The target is the ribbon-helix-helix domain antitoxin of a toxin-antitoxin system from Enterococcus faecium.

Target sequence: MVVNKEKVRKYVTLKIASVEYLEKRAKEEEKTRGKKVTVSELLEELIESDQTIRRAFTNRSVKS

Starting minibinder sequence: DFVFSEEAKRELKRQLKKLLASKGGLRRARRFARDFVRYAEEEVRRGNLSRRSFRRAIRMLIEIVATLPGENARKVRELLEEILAAN

Co-folded model of the target and the binder:
């Protein structure tokens, strides 16, 4: 299901413990940030950070 | 020799700025820094990165953080400097 040009909705199956962890993390971030943080927002942030690190080391060639 | 591309440096800096600008940004930026180091350590273990290049990668991240203002950026730099000194 497409939400807009840049987003699509997907249904995933996760371990119960993984869902509990994500919900706990989202609540911790809500307390820290002072505003609601959805699990979707948390996941996008985790993915973005991981991609940034991986791309940096992947694009490190011989000073091209 | 190991060198981040200019694009990689810009993306690393952009991500650190984004994290540091948020409330609770110190914790988020320190997590990013630790994840960076852990990924680099894994690359050494896999044989994809030398110990010398590992240390250089940390130093380059320190240089990037040093361009960012504020006490939280300073604390992230200090964390990375401690990690570098230990390795």

Every structure and every change in binding described here comes from computation, not from experiment.

## Positions 39 and 49

How does mutating binder tyrosine 39 to valine and leucine 49 to methionine affect binding?

Result: Predicted binding is about as favourable as before, and neither mutation is kept. In the second helix, the smaller Val39 still meets target Ile53 and Phe57 but loses target Arg54, which pairs with binder Glu42 instead. In the following loop, Met49 takes over leucine's contact with Phe57.

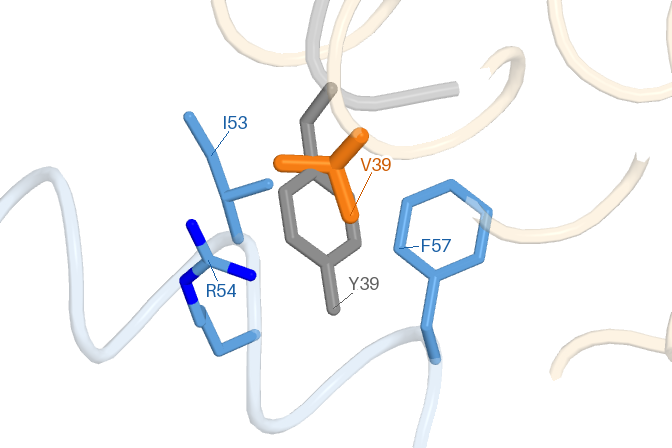
Tyrosine 39 to valine, with the old side chain in gray, the new one in orange, and target Ile53, Arg54 and Phe57 in blue. In every panel, a dashed line is a polar contact in that particular model; a bond that most other predictions lack is treated as absent in the text.

## Positions 6 and 28

Does changing glutamate 6 to aspartate and arginine 28 to histidine strengthen or weaken binding?

Result: Neither; predicted binding stays about level, and the working design stands. In the second helix, His28 rests against target Glu29. It gives up a salt bridge to target Glu45 but also removes a positive charge near target Arg33, effects that may cancel. Asp6, in the first helix, only grazes the target.

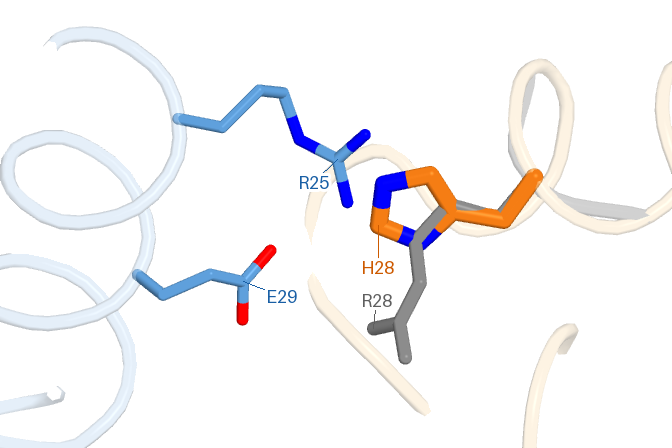
Arginine 28 to histidine near target Arg25 and Glu29, with the old binder overlaid on the new pose.

## Position 15

What does glutamine 15 to histidine do to affinity?

Result: There is no discernible predicted effect, so glutamine stays. Both residues reach from the first helix to touch target Glu48 and hydrogen bond to Ser49. Histidine's extra packing against target Ser49 and Thr52 brings no evident benefit.

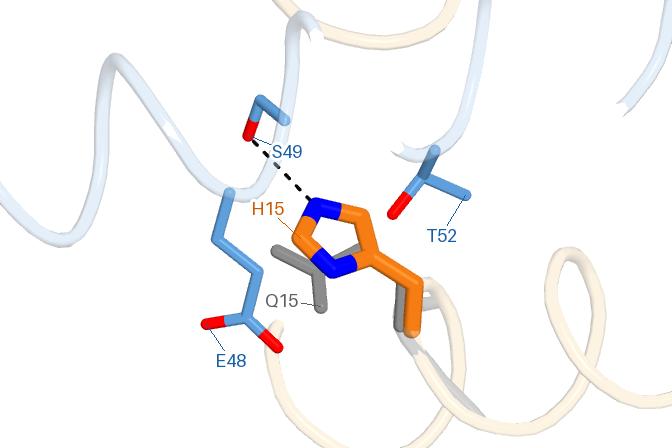
Glutamine 15 to histidine, with target Glu48, Ser49 and Thr52.

## Position 40

If alanine 40 to valine were the only change to the working design, would binding remain the same?

Result: No, it is predicted to decrease, and alanine stays. Either residue in this second-helix position touches target Phe57. The branched valine may crowd that ring and shift the binder, which would fit the loss of hydrogen bonds from binder Gln15 to target Ser49 and binder Asn48 to target Arg60.

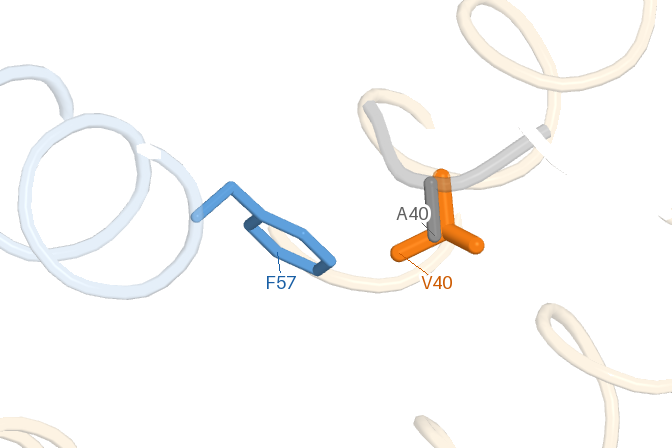
Alanine 40 to valine beside target Phe57.

## Position 49

Does binding go down after mutating leucine 49 to glutamine?

Result: Yes, predicted binding falls, and the mutation is dropped. Gln49 hydrogen bonds to the backbone of target Val62 but leaves target Phe57, while binder Phe2 and Asn48 lose contact with target Arg60. The new polar bond apparently cannot replace the nonpolar packing that both leucine and methionine offer.

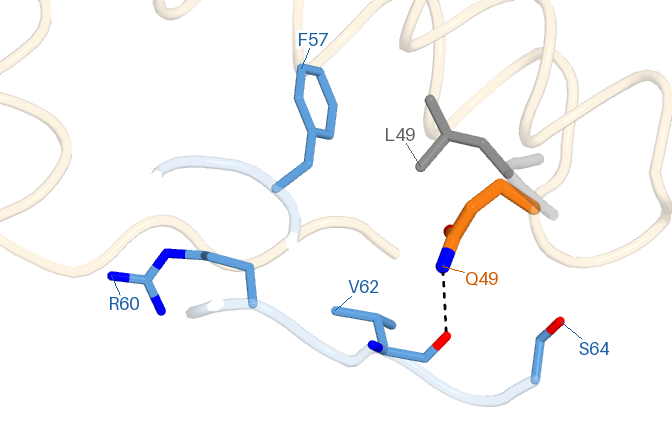
Leucine 49 to glutamine, with target Phe57, Arg60, Val62 and Ser64.

## Position 3

Is valine 3 to isoleucine affinity-enhancing, affinity-reducing or neutral?

Result: Neutral in the prediction, so valine stays. In the binder's strand, Val3 only brushes the target, whereas Ile3 pairs its backbone with target Ser61 and lies against Ser61 and Lys63. The closer contact does not translate into a gain.

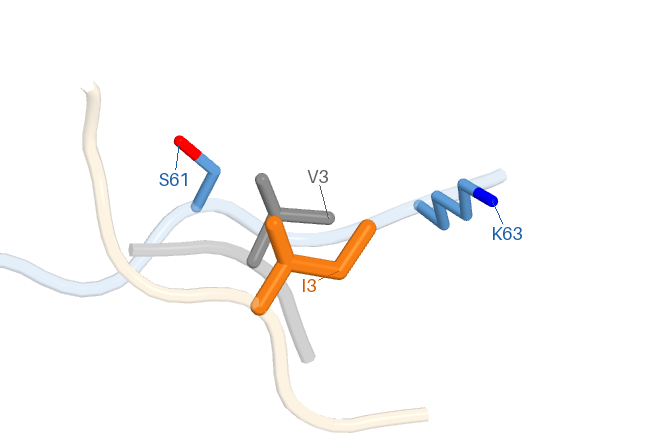
Valine 3 to isoleucine alongside target Ser61 and Lys63.

## Position 11

How does glutamate 11 to serine affect the favourability of binding?

Result: Computed binding is essentially unaffected, and the mutation is not kept. The short Ser11 loses the salt bridge from the first helix to target Arg55 and scarcely reaches target Thr52. That charge pair seems dispensable, perhaps because water competes for both partners.

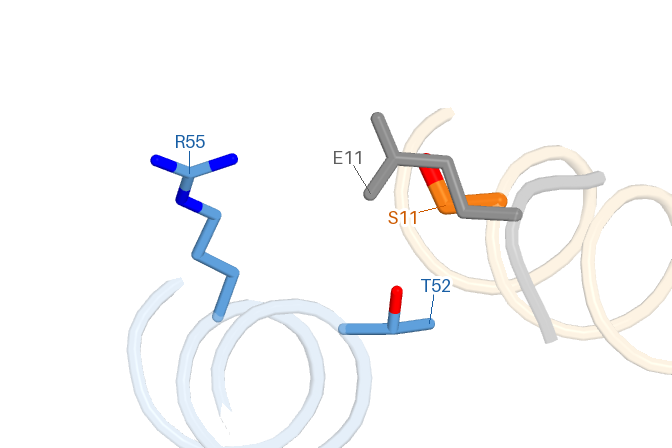
Glutamate 11 to serine, with target Thr52 and Arg55.

## Position 36

Is phenylalanine 36 to arginine expected to strengthen or weaken binding?

Result: It is predicted to weaken binding greatly, so phenylalanine stays. Phe36 extends from the second helix onto target Ile53 and Phe57. The variant has no reliable bound structure to inspect, but a likely cause is the cost of burying a charge against this hydrophobic patch.

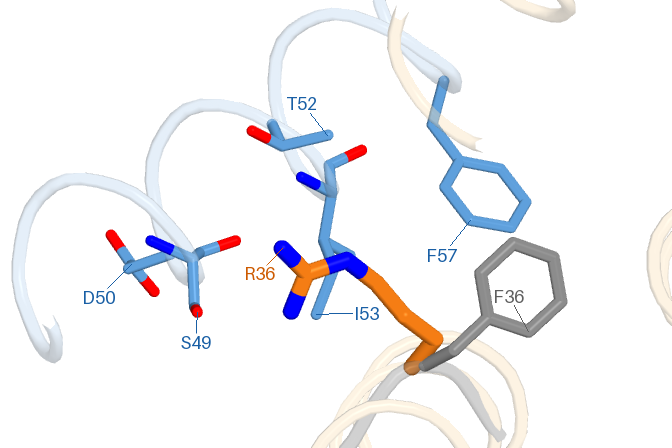
Phenylalanine 36 to arginine, overlaid on the earlier design's pose near target Asp50, Ile53 and Phe57.

## Positions 24 and 35

What is the effect on affinity of glycine 24 to asparagine together with aspartate 35 to tyrosine?

Result: Predicted affinity decreases, and both mutations are dropped. The original residues hardly engage the target. Now Asn24, in a loop, hydrogen bonds to target Thr32, and Tyr35, in the second helix, bonds to target Asp50 and leans on Ile53. Binder Phe32 does lose target Thr52, but the contacts do not clearly explain the decline.

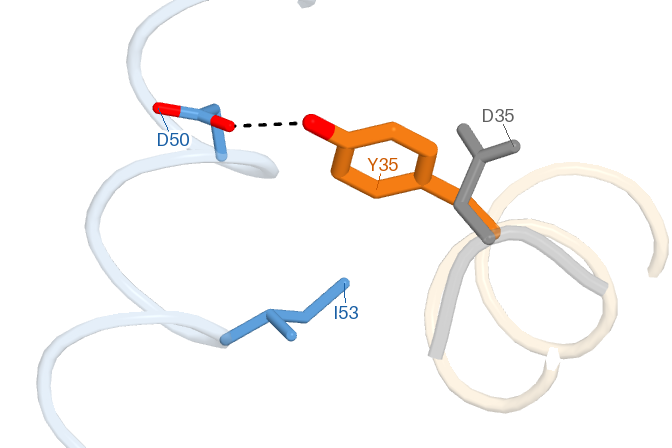
Aspartate 35 to tyrosine, with target Asp50 and Ile53.

## Positions 2 and 15

Would binding stay the same with phenylalanine 2 to arginine and glutamine 15 to alanine?

Result: No, it is predicted to increase, and this variant becomes the working design. Where Phe2 touches target Phe57 and Arg60, Arg2 lies along the target strand at Arg60, Ser61 and Val62. Binder Phe4 also reaches Arg60, and binder Ser5 gains hydrogen bonds to target Asn59. Ala15 gives up target Glu48 and Ser49. A better fit along the strand may account for the gain, though neither mutation can be credited alone.

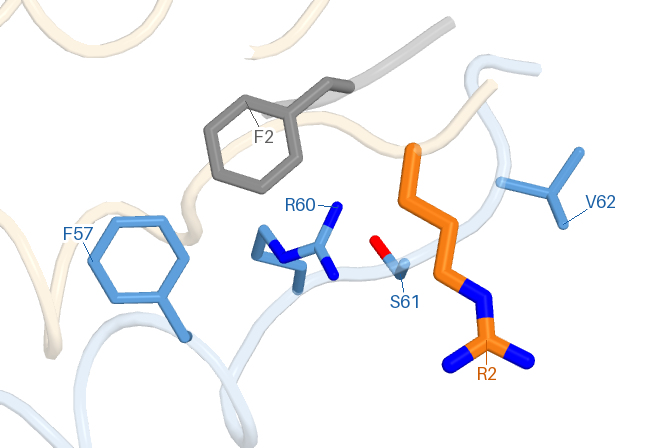
Phenylalanine 2 to arginine, with target Phe57, Arg60, Ser61 and Val62.

## Position 8

Does binding drop after changing alanine 8 to glutamine?

Result: Yes, modelled binding weakens, so alanine stays. Ala8, in the first helix, nestles against target Ala56 and Asn59. Glutamine adds hydrogen bonds to the target backbone at Arg55, Ala56 and Thr58, but binder Arg2 loses target Arg60 and Ser61, and binder Val3 loses its backbone pairing with Ser61. The longer side chain may be prying the strands apart.

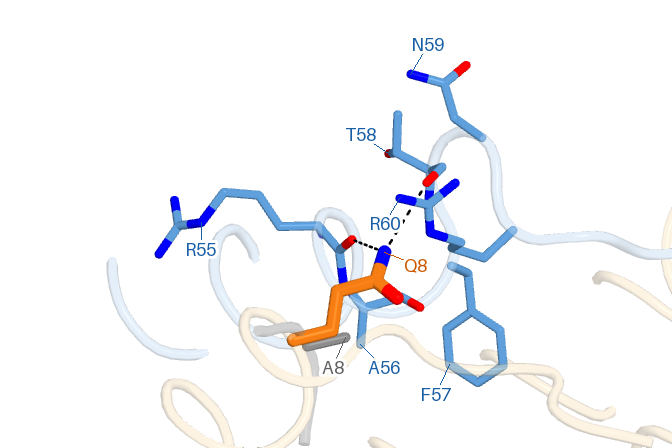
Alanine 8 to glutamine beside target residues Arg55 through Arg60.

## Positions 7 and 39

Does glutamate 7 to arginine, paired with tyrosine 39 to glutamate, enhance affinity, reduce it or leave it alone?

Result: The pair sharply reduces predicted affinity and is discarded. In the working design, first-helix Glu7 only skims target Asn59, while Tyr39 covers target Ile53, Arg54 and Phe57. The variant cannot be placed on the target with confidence. Since the earlier Val39 variant holds up, a charge on this hydrophobic patch is the likelier culprit, although Arg7 may contribute.

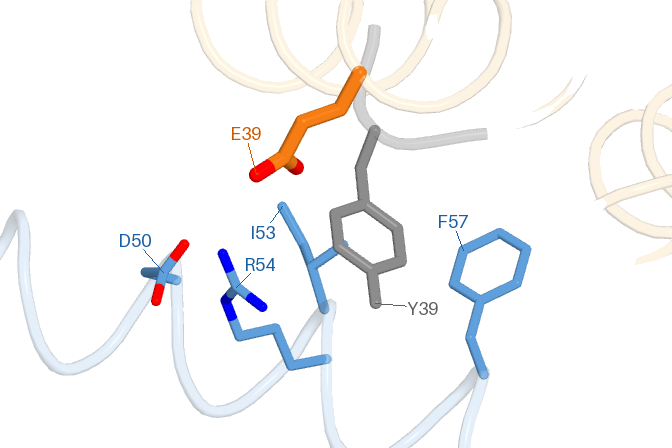
Tyrosine 39 to glutamate, overlaid on the earlier design's pose near target Asp50, Ile53, Arg54 and Phe57.

## Positions 2 and 75

How does binding respond to arginine 2 to tyrosine and lysine 75 to isoleucine?

Result: It is predicted to become less favourable, and neither mutation is kept. Tyr2 holds target Arg60 and Val62 but loses Ser61. Binder Phe4 also leaves Arg60, and binder Ser5 loses hydrogen bonds to target Asn59. Position 75, in the fourth helix, makes no lasting target contact either way, so the strand is the more plausible source of the loss.

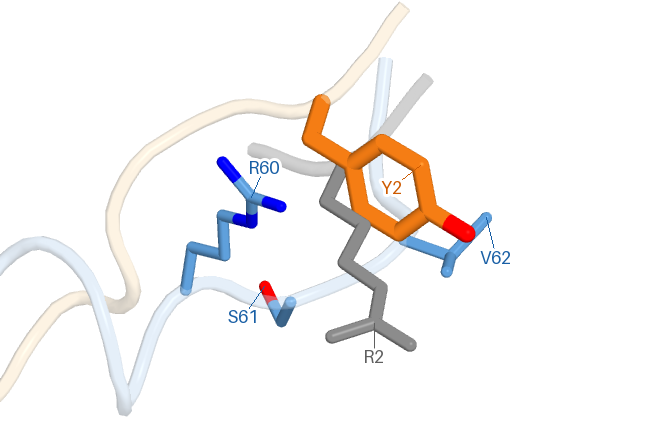
Arginine 2 to tyrosine, with target Arg60, Ser61 and Val62.

## Positions 24 and 27

Do glycine 24 to glutamine and arginine 27 to lysine strengthen or weaken binding?

Result: They are predicted to weaken it severely, and both are dropped. Arg27, in the second helix, forms salt bridges with target Glu28 and Glu29 and a hydrogen bond with Thr32. Lys27 holds none of these, and binder Arg2 and Ser5 lose contacts too. Position 24 merely grazes Thr32 in both designs. Arginine's broad guanidinium group may matter beyond its charge, though losing glycine's flexibility could also hurt.

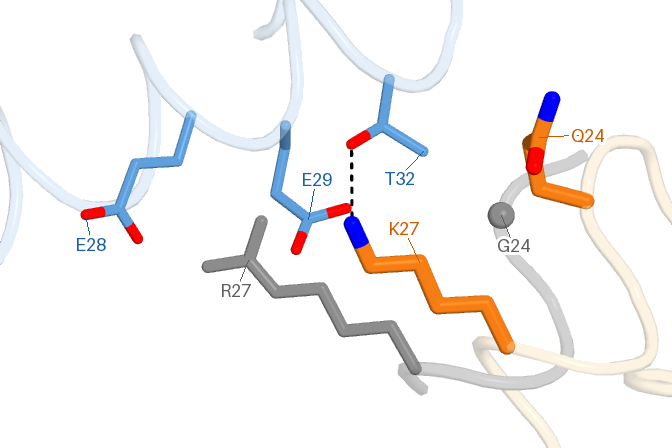
Arginine 27 to lysine and glycine 24 to glutamine, with target Glu28, Glu29 and Thr32.

## Position 3 again

What effect does valine 3 to glutamate have on affinity?

Result: The prediction shows no clear effect, and valine stays. Both residues pair with the backbone of target Ser61 and rest against Lys63. Given the similar outcome with isoleucine, side-chain identity seems to matter little here.

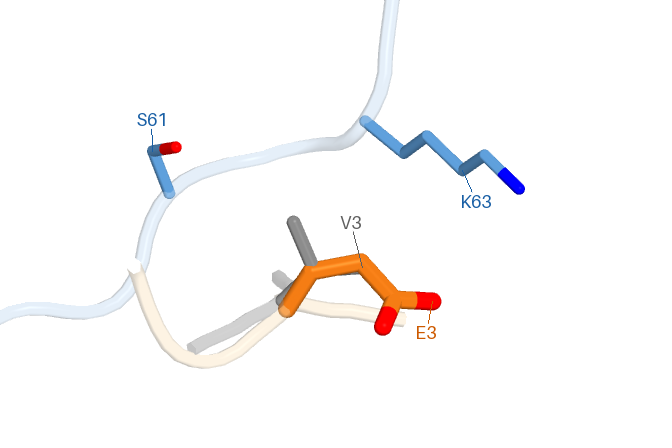
Valine 3 to glutamate alongside target Ser61 and Lys63.

## Positions 5 and 31

If serine 5 to tyrosine and arginine 31 to asparagine were the only changes, would binding hold steady?

Result: Yes, it is predicted to stay about the same, and the working design stands. In the loop after the strand, Tyr5 keeps the backbone pairing with target Asn59 and trades serine's other hydrogen bonds for packing against target Arg60 and Ser61. In the second helix, Asn31 removes a positive charge near target Arg25 but makes little contact with it.

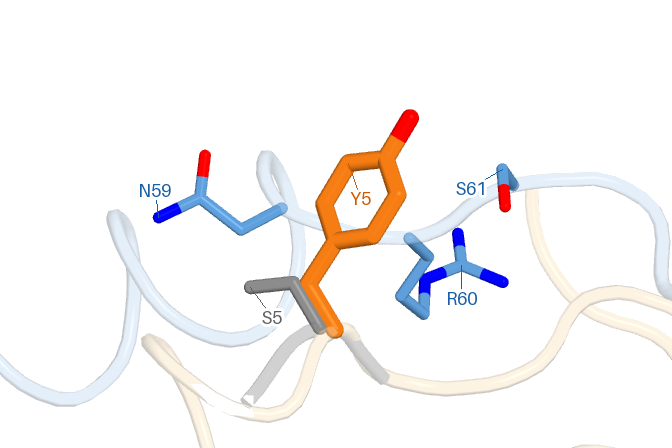
Serine 5 to tyrosine, with target Asn59, Arg60 and Ser61.

## Position 31

Does binding go down with arginine 31 to phenylalanine?

Result: No, predicted binding rises by a large margin, and this variant becomes the working design. Arg31 puts a like charge beside target Arg25, whereas Phe31 lays an aromatic ring against it. The Asn31 variant also removes the charge, with no net gain, which suggests that the new packing matters, although that variant carries a second mutation.

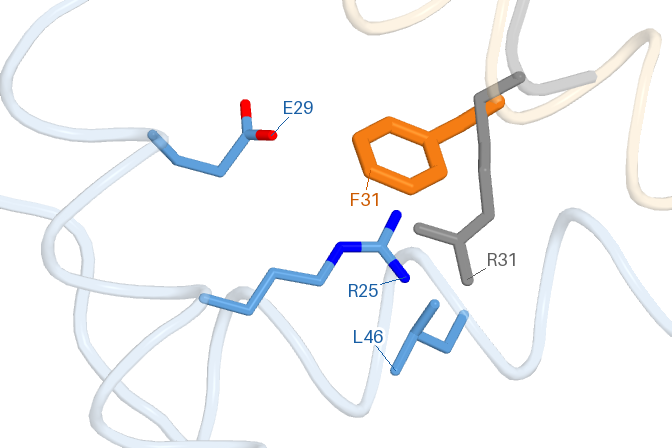
Arginine 31 to phenylalanine, with target Arg25, Glu29 and Leu46.

## Positions 2 and 3

Is arginine 2 to tyrosine with valine 3 to tyrosine enhancing, reducing or neutral for affinity?

Result: It is predicted to be affinity-reducing, and neither mutation is kept. Tyr2 retains only a glancing contact with target Arg60, and Tyr3 touches target Ser61 without the backbone hydrogen bond. Binder Phe4 and Ala8 also lose contacts. Neighbouring bulky rings may fit poorly along the target strand.

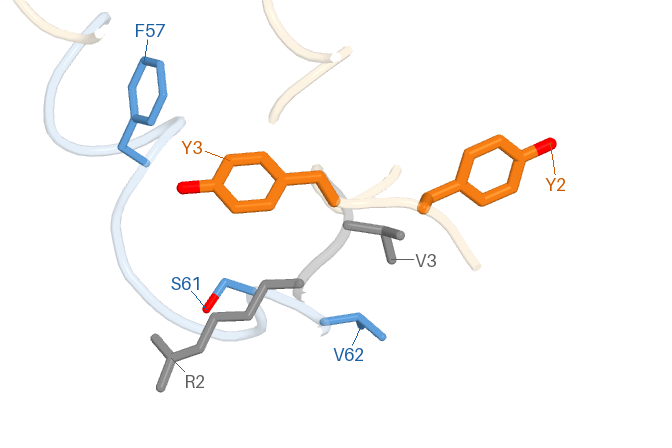
Arginine 2 to tyrosine and valine 3 to tyrosine near target Phe57, Ser61 and Val62, with the old binder overlaid on the new pose.

## What this target wants

The best design carries phenylalanine 2 to arginine, glutamine 15 to alanine and arginine 31 to phenylalanine. It is predicted to bind far better than the starting design, with a confidently modelled interface.

Final sequence: DRVFSEEAKRELKRALKKLLASKGGLRRARFFARDFVRYAEEEVRRGNLSRRSFRRAIRMLIEIVATLPGENARKVRELLEEILAAN

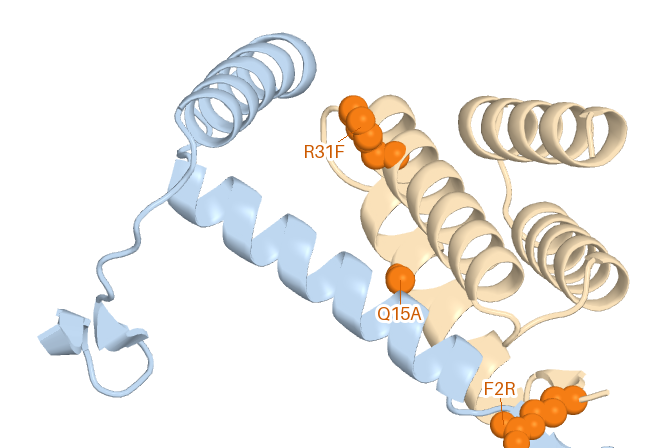
The whole final complex, with the target in pale blue, the binder in pale orange and the side chains that differ from the start as orange spheres.

The predictions favour a hydrophobic face over target Ile53, Ala56 and Phe57, supplied by binder Phe4, Leu12, Phe32, Phe36 and Tyr39, with small alanines at positions 8 and 40. On one side, they favour an aromatic ring at binder position 31 against target Arg25, and probably arginine at position 27 for target Glu28 and Glu29. On the other, they favour a close fit along the target strand, with binder Arg2 lying against it and the backbones of binder positions 3 and 5 bonded to target Ser61 and Asn59. Binder positions 3, 11 and 15 allow some variety.

The predictions disfavour charge at binder position 36 and probably 39, extra bulk at 8 or 40, and a polar replacement for Leu49. Both variants with tyrosine at position 2 also fare worse. Extra hydrogen bonds are no guarantee of stronger predicted binding, especially when they come at the expense of hydrophobic packing or strand pairing.